Q: An arginine on a helix of the target, a four-helix bundle protein from Anaerolineae, faces two aspartates and another arginine on the starting nanobody. What surrounds it in this pair of sequences?

Target: MAKGDELEDRLIDFAVAVLDLCDKLPPTAAGRHVEDQLLRSGTAPAPHYSEARSAESKRDFVHKLRLALKEMNESKVWLKIVVRRNMAPVDEASALLTESQELARILYASIQTTQGRRPNSSDH

Starting nanobody: QVQLQESGGGLVQAGGSLRLSCAASGSISDFLSMDWDRQAPGKQRELVATISRRGYTNYADSVKGRFTISRDNAKNTVYLQMNSLKPEDTAVYYCNALELLGGASIVRYWGQGTQVTVSS

In silico complex, binder last:
Amino acid sequence: MAKGDELEDRLIDFAVAVLDLCDKLPPTAAGRHVEDQLLRSGTAPAPHYSEARSAESKRDFVHKLRLALKEMNESKVWLKIVVRRNMAPVDEASALLTESQELARILYASIQTTQGRRPNSSDH
Amino acid sequence: QVQLQESGGGLVQAGGSLRLSCAASGSISDFLSMDWDRQAPGKQRELVATISRRGYTNYADSVKGRFTISRDNAKNTVYLQMNSLKPEDTAVYYCNALELLGGASIVRYWGQGTQVTVSS
Repeated sequence: MAKGDELEDRLIDFAVAVLDLCDKLPPTAAGRHVEDQLLRSGTAPAPHYSEARSAESKRDFVHKLRLALKEMNESKVWLKIVVRRNMAPVDEASALLTESQELARILYASIQTTQGRRPNSSDH
Repeated sequence: QVQLQESGGGLVQAGGSLRLSCAASGSISDFLSMDWDRQAPGKQRELVATISRRGYTNYADSVKGRFTISRDNAKNTVYLQMNSLKPEDTAVYYCNALELLGGASIVRYWGQGTQVTVSS
């Protein structure tokens, strides 16, 4: 399996889990607002990453990764709201929040590595 | 792009029943959810019932036990069965559908509404 395949599969699985979680949001104005926002933000990272894998330059690659990271960070906020307001099953929402945090770290690290910023250094 | 058309509204006496229909111009199996909202004169629109792509249903507390949302994918139609109607159910009822488009765009389509009037 190519290196990028594993991350793309995780981002797709995350998007699917967001779709499943949003089915369980309450039938209220708050639930509809969260549904609309989280569906968009949670399903966007996978296609952005897929497009990044076909990028024509490192600059284009980083741009698309930053779009994916931005959407993942927004998803984290909405998932925190879901957990704090008990708007969906807590085990499912908390697991998805944890995955969003890990995926954000991976996307951030990929951007840093591609840009050559802050390489590992023993002078810390 | 997607068109939704409600029908089945009308005048009914308290305690009566009505069945609303919402016909879609495209396949409803592709929508993430389909909902019924209502708006009474001078009030804000409120969500009444929702049905997800996987068949999960939820209802506002005010209609729970009296209203049932369902769908028929073959007819591209969503229904709202309204039983034990009360004067406070008087409103314009709107069908709406949520779709995820390419590029992670979210769009919600709305019908034009159908009037339900419940007389005492």

A: That arginine is the target's R32, with each chain numbered sequentially rather than by an antibody scheme. It forms salt bridges with the binder's D35 and D37. The site also offers acidic D23, E35 and D36, nonpolar L19 and L39, and a loop containing L25 and P27. All structures and outcomes here are computed, not measured.

Q: What does the first step do, with L32Y+N58K in the binder's CDR1 and CDR2?

A: Predicted affinity increases. Y32 keeps the leucine's packing on the target's L19 and L39, and adds hydrogen bonds to D23 and the backbone of L19 and D23. K58, like the asparagine, bonds to the target's L25 backbone and packs on P27. A ring with a hydroxyl plausibly suits this partly nonpolar, partly acidic patch, though neither mutation is tested alone. Both carry forward.

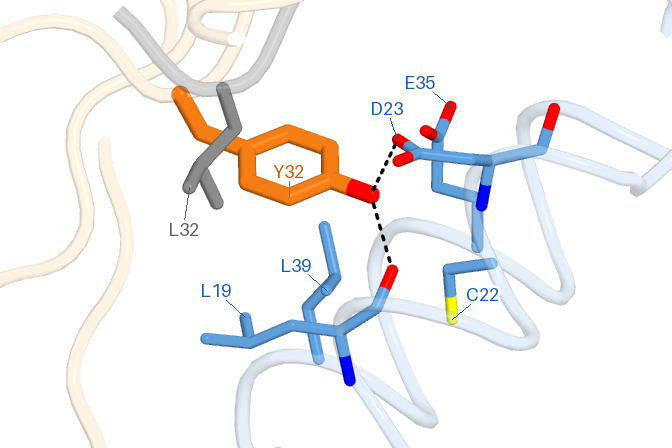
L32Y beside the target's L19, D23 and L39, with the old side chain gray, the new one orange and target residues blue. In every panel, a dashed line is a polar contact in that particular model; the discussion ignores those that don't recur across predictions.

Q: What about D35L+Y59M?

A: Predicted binding is greatly reduced. Leucine cannot replace the salt bridge from the binder's D35 to the target's R32, while position 59 only grazes the target's P27 either way. The lost charge pair is the likelier cause.

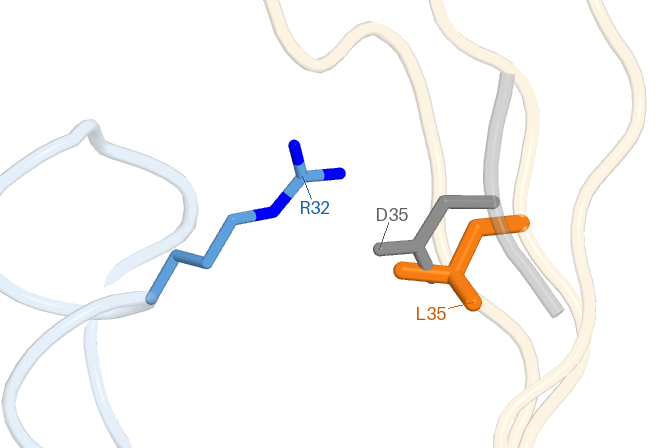
D35L with the target's R32.

Q: And Y32R+L100V?

A: The pair is predicted to destabilize the complex. The binder's new arginine forms salt bridges with the target's D23 and E35 and still packs on L19 and L39. However, the binder's R54 loses its bridge to D23, and the shorter V100 in CDR3 gives up the leucine's contact with L39. New charge pairs need not mean a net gain.

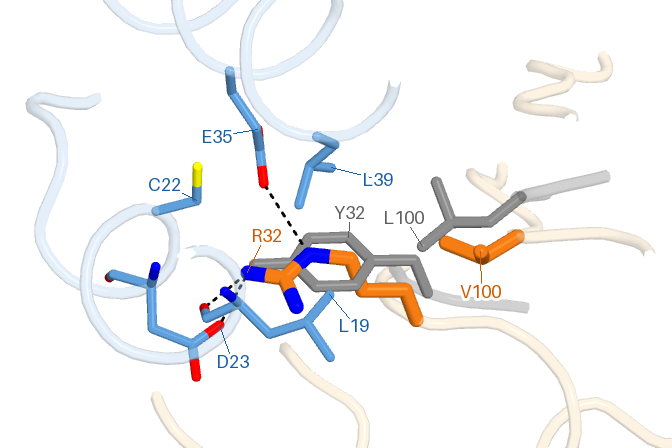
Y32R+L100V near the target's L19, D23, E35 and L39.

Q: How does Y59N+L98V fare?

A: Predicted affinity decreases. Position 59 remains marginal. The binder's L98 brushes the target's D36 and L39, whereas valine brushes only L39. Such faint contacts explain little of the drop.

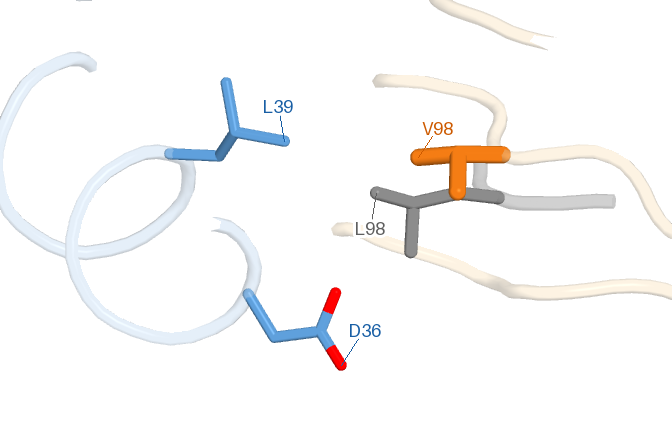
L98V with the target's D36 and L39.

Q: What happens with Y32G+L100A?

A: Predicted affinity decreases sharply, and the nanobody has no reliable placement. Both original side chains pack on the target's L39, and Y32 also supplies hydrogen bonds, so trimming them probably removes too much of that patch's cover.

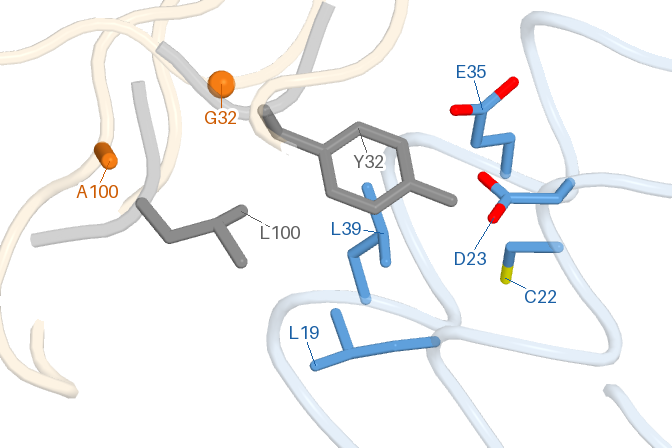
Y32G+L100A by the target's L19, D23 and L39.

Q: What comes of N96R+S105K, both in CDR3?

A: They are predicted to destabilize the complex severely, leaving its arrangement uncertain. The binder's N96 lies at the edge of the target's R32, and S105 at the edge of R40. Each mutation puts positive charge near an arginine, so repulsion is a reasonable guess.

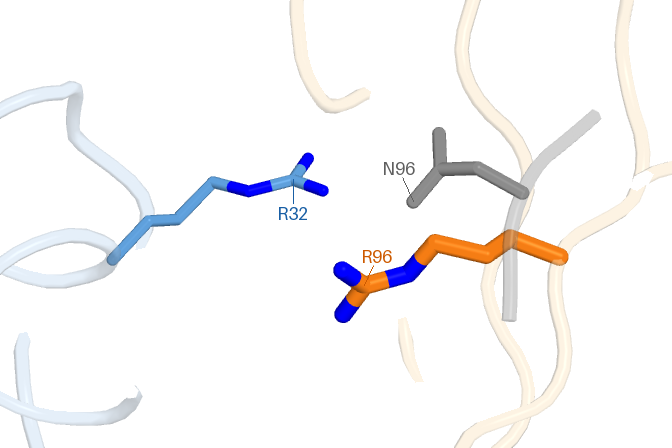
N96R with the target's R32.

Q: And Y59V alone?

A: Predicted binding is essentially unchanged. Valine, like tyrosine, hardly reaches the target's P27, which suggests that the interface asks little of this position. The best design so far keeps Y59.

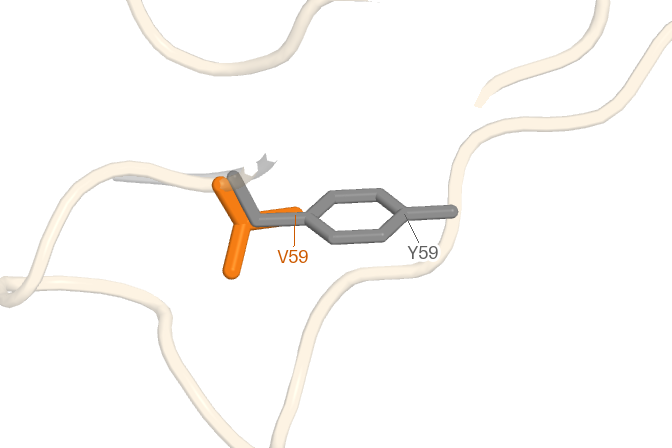
Y59V, with no target residue near enough to be drawn.

Q: What does L98Y do?

A: Predicted binding is reduced by a wide margin, and no dependable binding mode emerges. The leucine has only light contact with the target's D36 and L39, but that need not mean spare room: a rigid aromatic ring may not fit there.

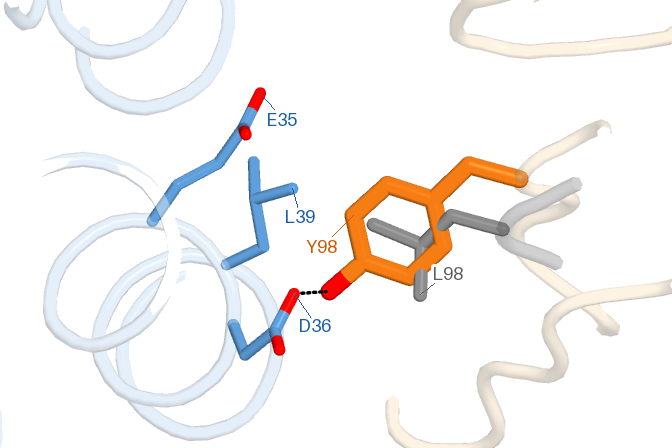
L98Y among the target's E35, D36 and L39.

Q: How about S105W?

A: Predicted affinity decreases. Serine skims the target's R40, while tryptophan finds no lasting partner. The added bulk gains nothing, though the contacts do not show why it costs.

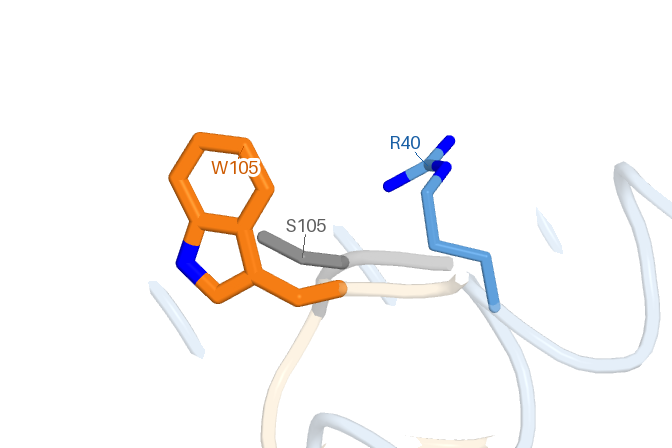
S105W with the target's R40.

Q: Where does Y32T+R108L lead?

A: To a large decrease in predicted affinity, with no trustworthy placement. Threonine lacks the tyrosine's reach toward the target's L19, D23 and L39. Leucine cannot keep the salt bridge from the binder's R108, in CDR3, to the target's D36. Either loss could be responsible.

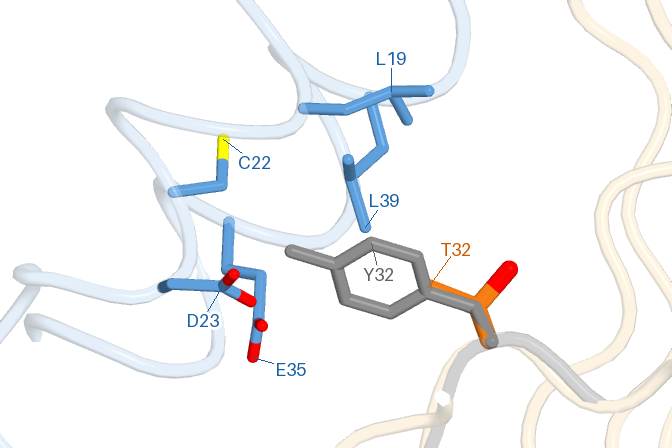
Y32T laid onto the earlier design's pose, with the target's L19, D23 and L39.

Q: And D35S+R108E?

A: Predicted binding is strongly reduced, and the docking is again unresolved. The binder's R108 sits near the like-charged target R32, so a glutamate might look attractive. But it would also face the target's D36, while serine at 35 gives up a salt bridge to R32. The step probably breaks charge pairing in both places.

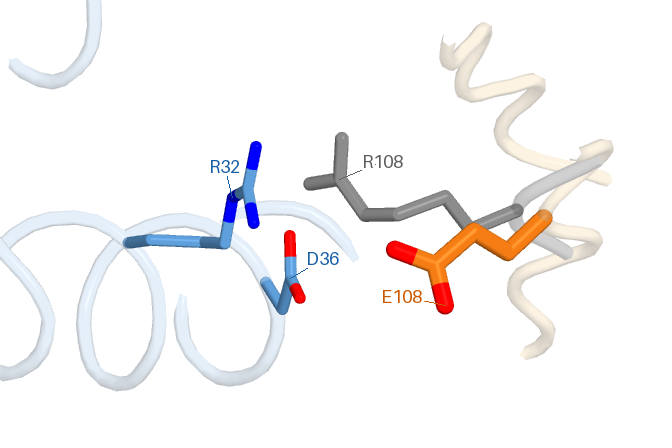
R108E laid onto the earlier design's pose, with the target's R32 and D36.

Q: What is the effect of K58H?

A: This single mutation is predicted to destabilize the complex greatly, with no clear pose remaining. The lysine bonds to the target's L25 backbone and packs on P27. Asparagine makes those contacts too, so length alone is an unlikely explanation; histidine's ring may fit poorly against this loop.

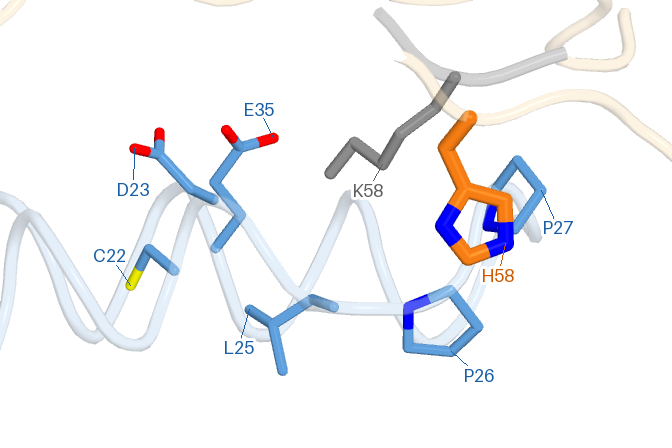
K58H beside the target's D23, L25, P27 and E35.

Q: What about L98N+I106F in CDR3?

A: Predicted affinity decreases. F106 packs on the target's D36 and R40 just as isoleucine does, and N98 stays in faint contact. The binder's K58 even gains a salt bridge to the target's E35, so the contacts leave this result unexplained.

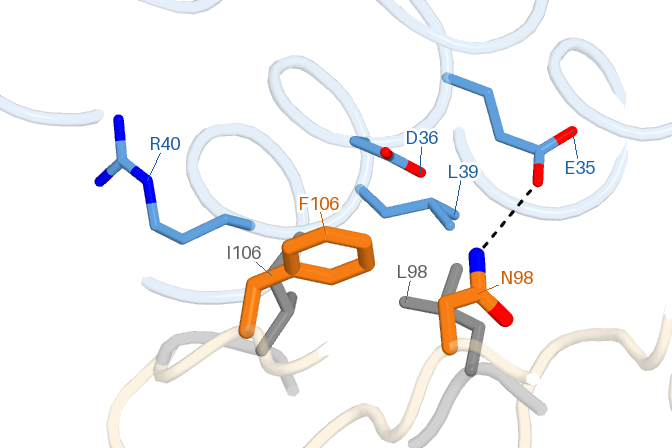
L98N+I106F with the target's E35, D36, L39 and R40.

Q: How does Y56K+G103P fare?

A: Predicted binding is improved. K56, in CDR2, packs on the target's D23 as the tyrosine does. In CDR3, glycine has no steady contact, but P103 settles against the target's A44, P47 and H48. Elsewhere, the binder's Y32 trades its hydrogen bonds at L19 and D23 for one to E35, L98 packs on D36, and L100 slips off L39. Proline's new packing and its stiffening of the loop are plausible causes, although K56 may contribute. Both join the best design so far.

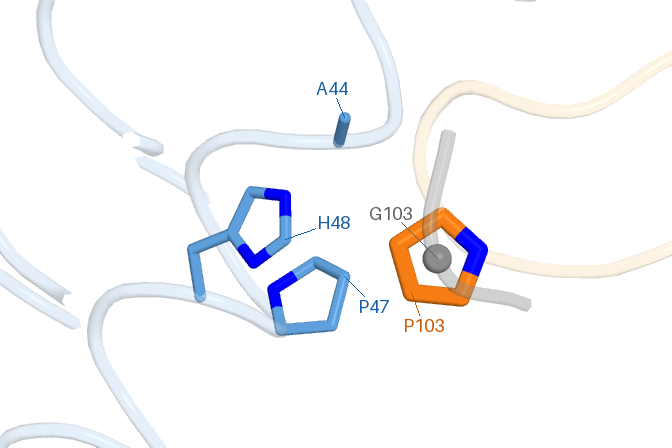
G103P with the target's A44, P47 and H48.

Q: What happens with Y32W+L98F?

A: Predicted affinity decreases steeply. W32 keeps the hydrogen bond to the target's E35 and packs on L19 as well as L39, while F98 adds L39 to its contact with D36. Yet the binder's K58 loses its packing on D23, and A104 on E71. The larger rings may displace the binder, which would fit the earlier L98Y result.

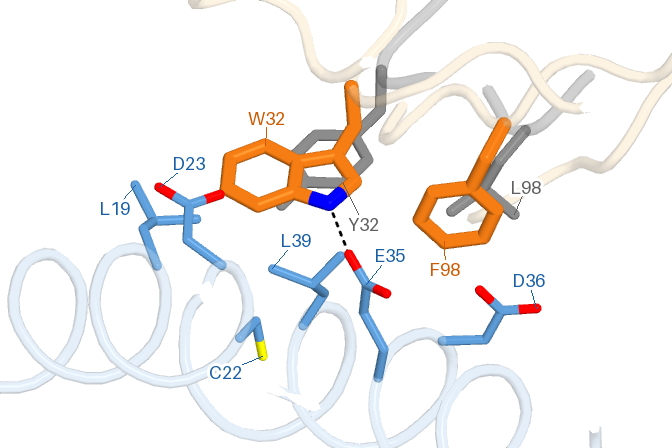
Y32W+L98F near the target's L19, E35, D36 and L39.

Q: And A104G?

A: It is predicted to stabilize the complex. The alanine packs on the target's E71, whereas G104 makes a backbone hydrogen bond to R40. Dropping the methyl group probably lets the loop turn its backbone toward that arginine. This mutation is kept.

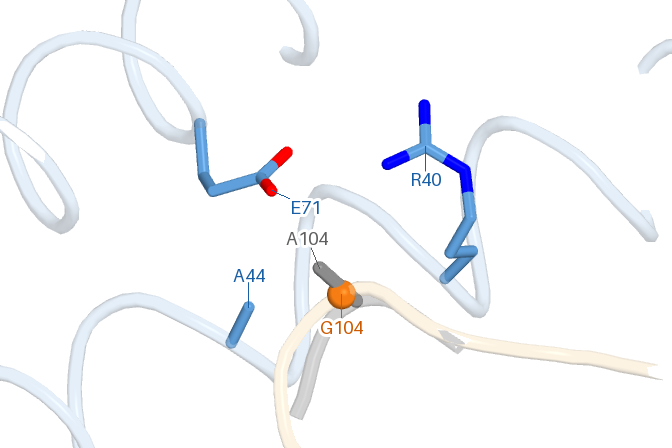
A104G with the target's R40, A44 and E71.

Q: What does P103G+I106T do?

A: Predicted binding is heavily reduced. Glycine only skims the target's A44 and P47 and leaves H48, while T106 keeps R40 but loses D36. The binder's Y32 shifts back toward L19 and D23, K58 loses its salt bridge to E35, and L98 comes off D36. Thinner packing and a looser CDR3 probably both matter.

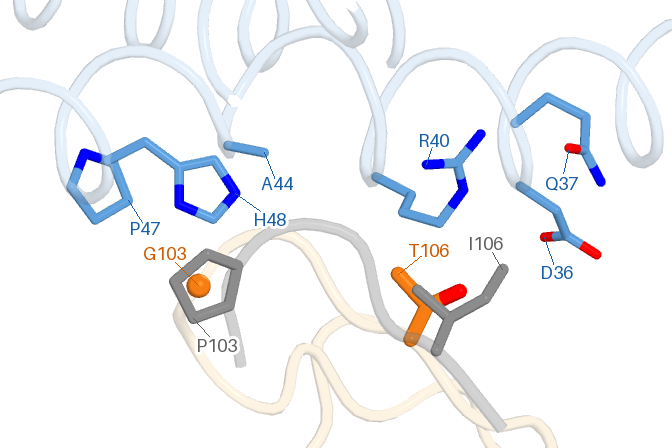
P103G+I106T with the target's D36, R40, A44, P47 and H48.

Q: Which design is best overall?

A: The one carrying L32Y+Y56K+N58K+G103P+A104G. Its predicted binding is greatly improved over the start, and its interface is modelled with confidence.

Final nanobody: QVQLQESGGGLVQAGGSLRLSCAASGSISDFYSMDWDRQAPGKQRELVATISRRGKTKYADSVKGRFTISRDNAKNTVYLQMNSLKPEDTAVYYCNALELLGPGSIVRYWGQGTQVTVSS

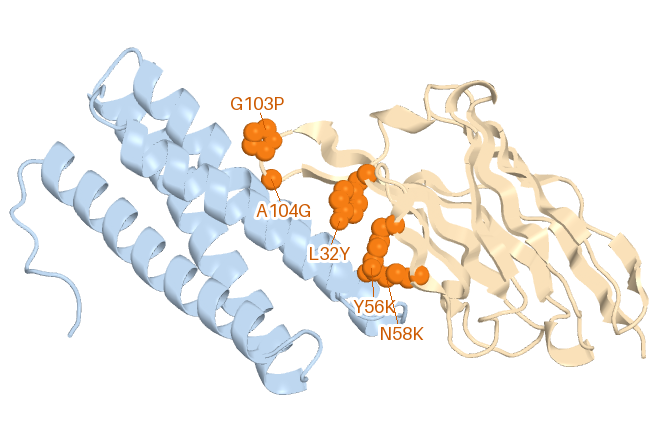
The final complex, with the target pale blue, the binder pale orange and side chains that differ from the start as orange spheres.

Q: What does this target want from a binder?

A: The predictions favor matched charges around the target's R32: aspartates at binder positions 35 and 37 to pair with it, L47 packed against it, and R108 bridging to the target's D36. They favor tyrosine at binder position 32, covering L39 and bonding to E35, and lysine at 58, reaching both E35 and the backbone of C22, D23 and L25.

In CDR3, they favor medium-sized aliphatic side chains, with L98 on the target's D36, L100 on L39, and I106 on D36 and R40. At the tip, proline at 103 meets A44, P47 and H48, and glycine at 104 offers its backbone to R40. Position 59 appears to matter little.

They disfavor tyrosine at 98, histidine at 58 and tryptophan at 105. On the evidence of paired mutations, it also seems best to avoid shrinking binder residues 32, 100 or 106, removing the charges at 35 or 108, or adding positive charge at 96 and 105 beside the target's arginines.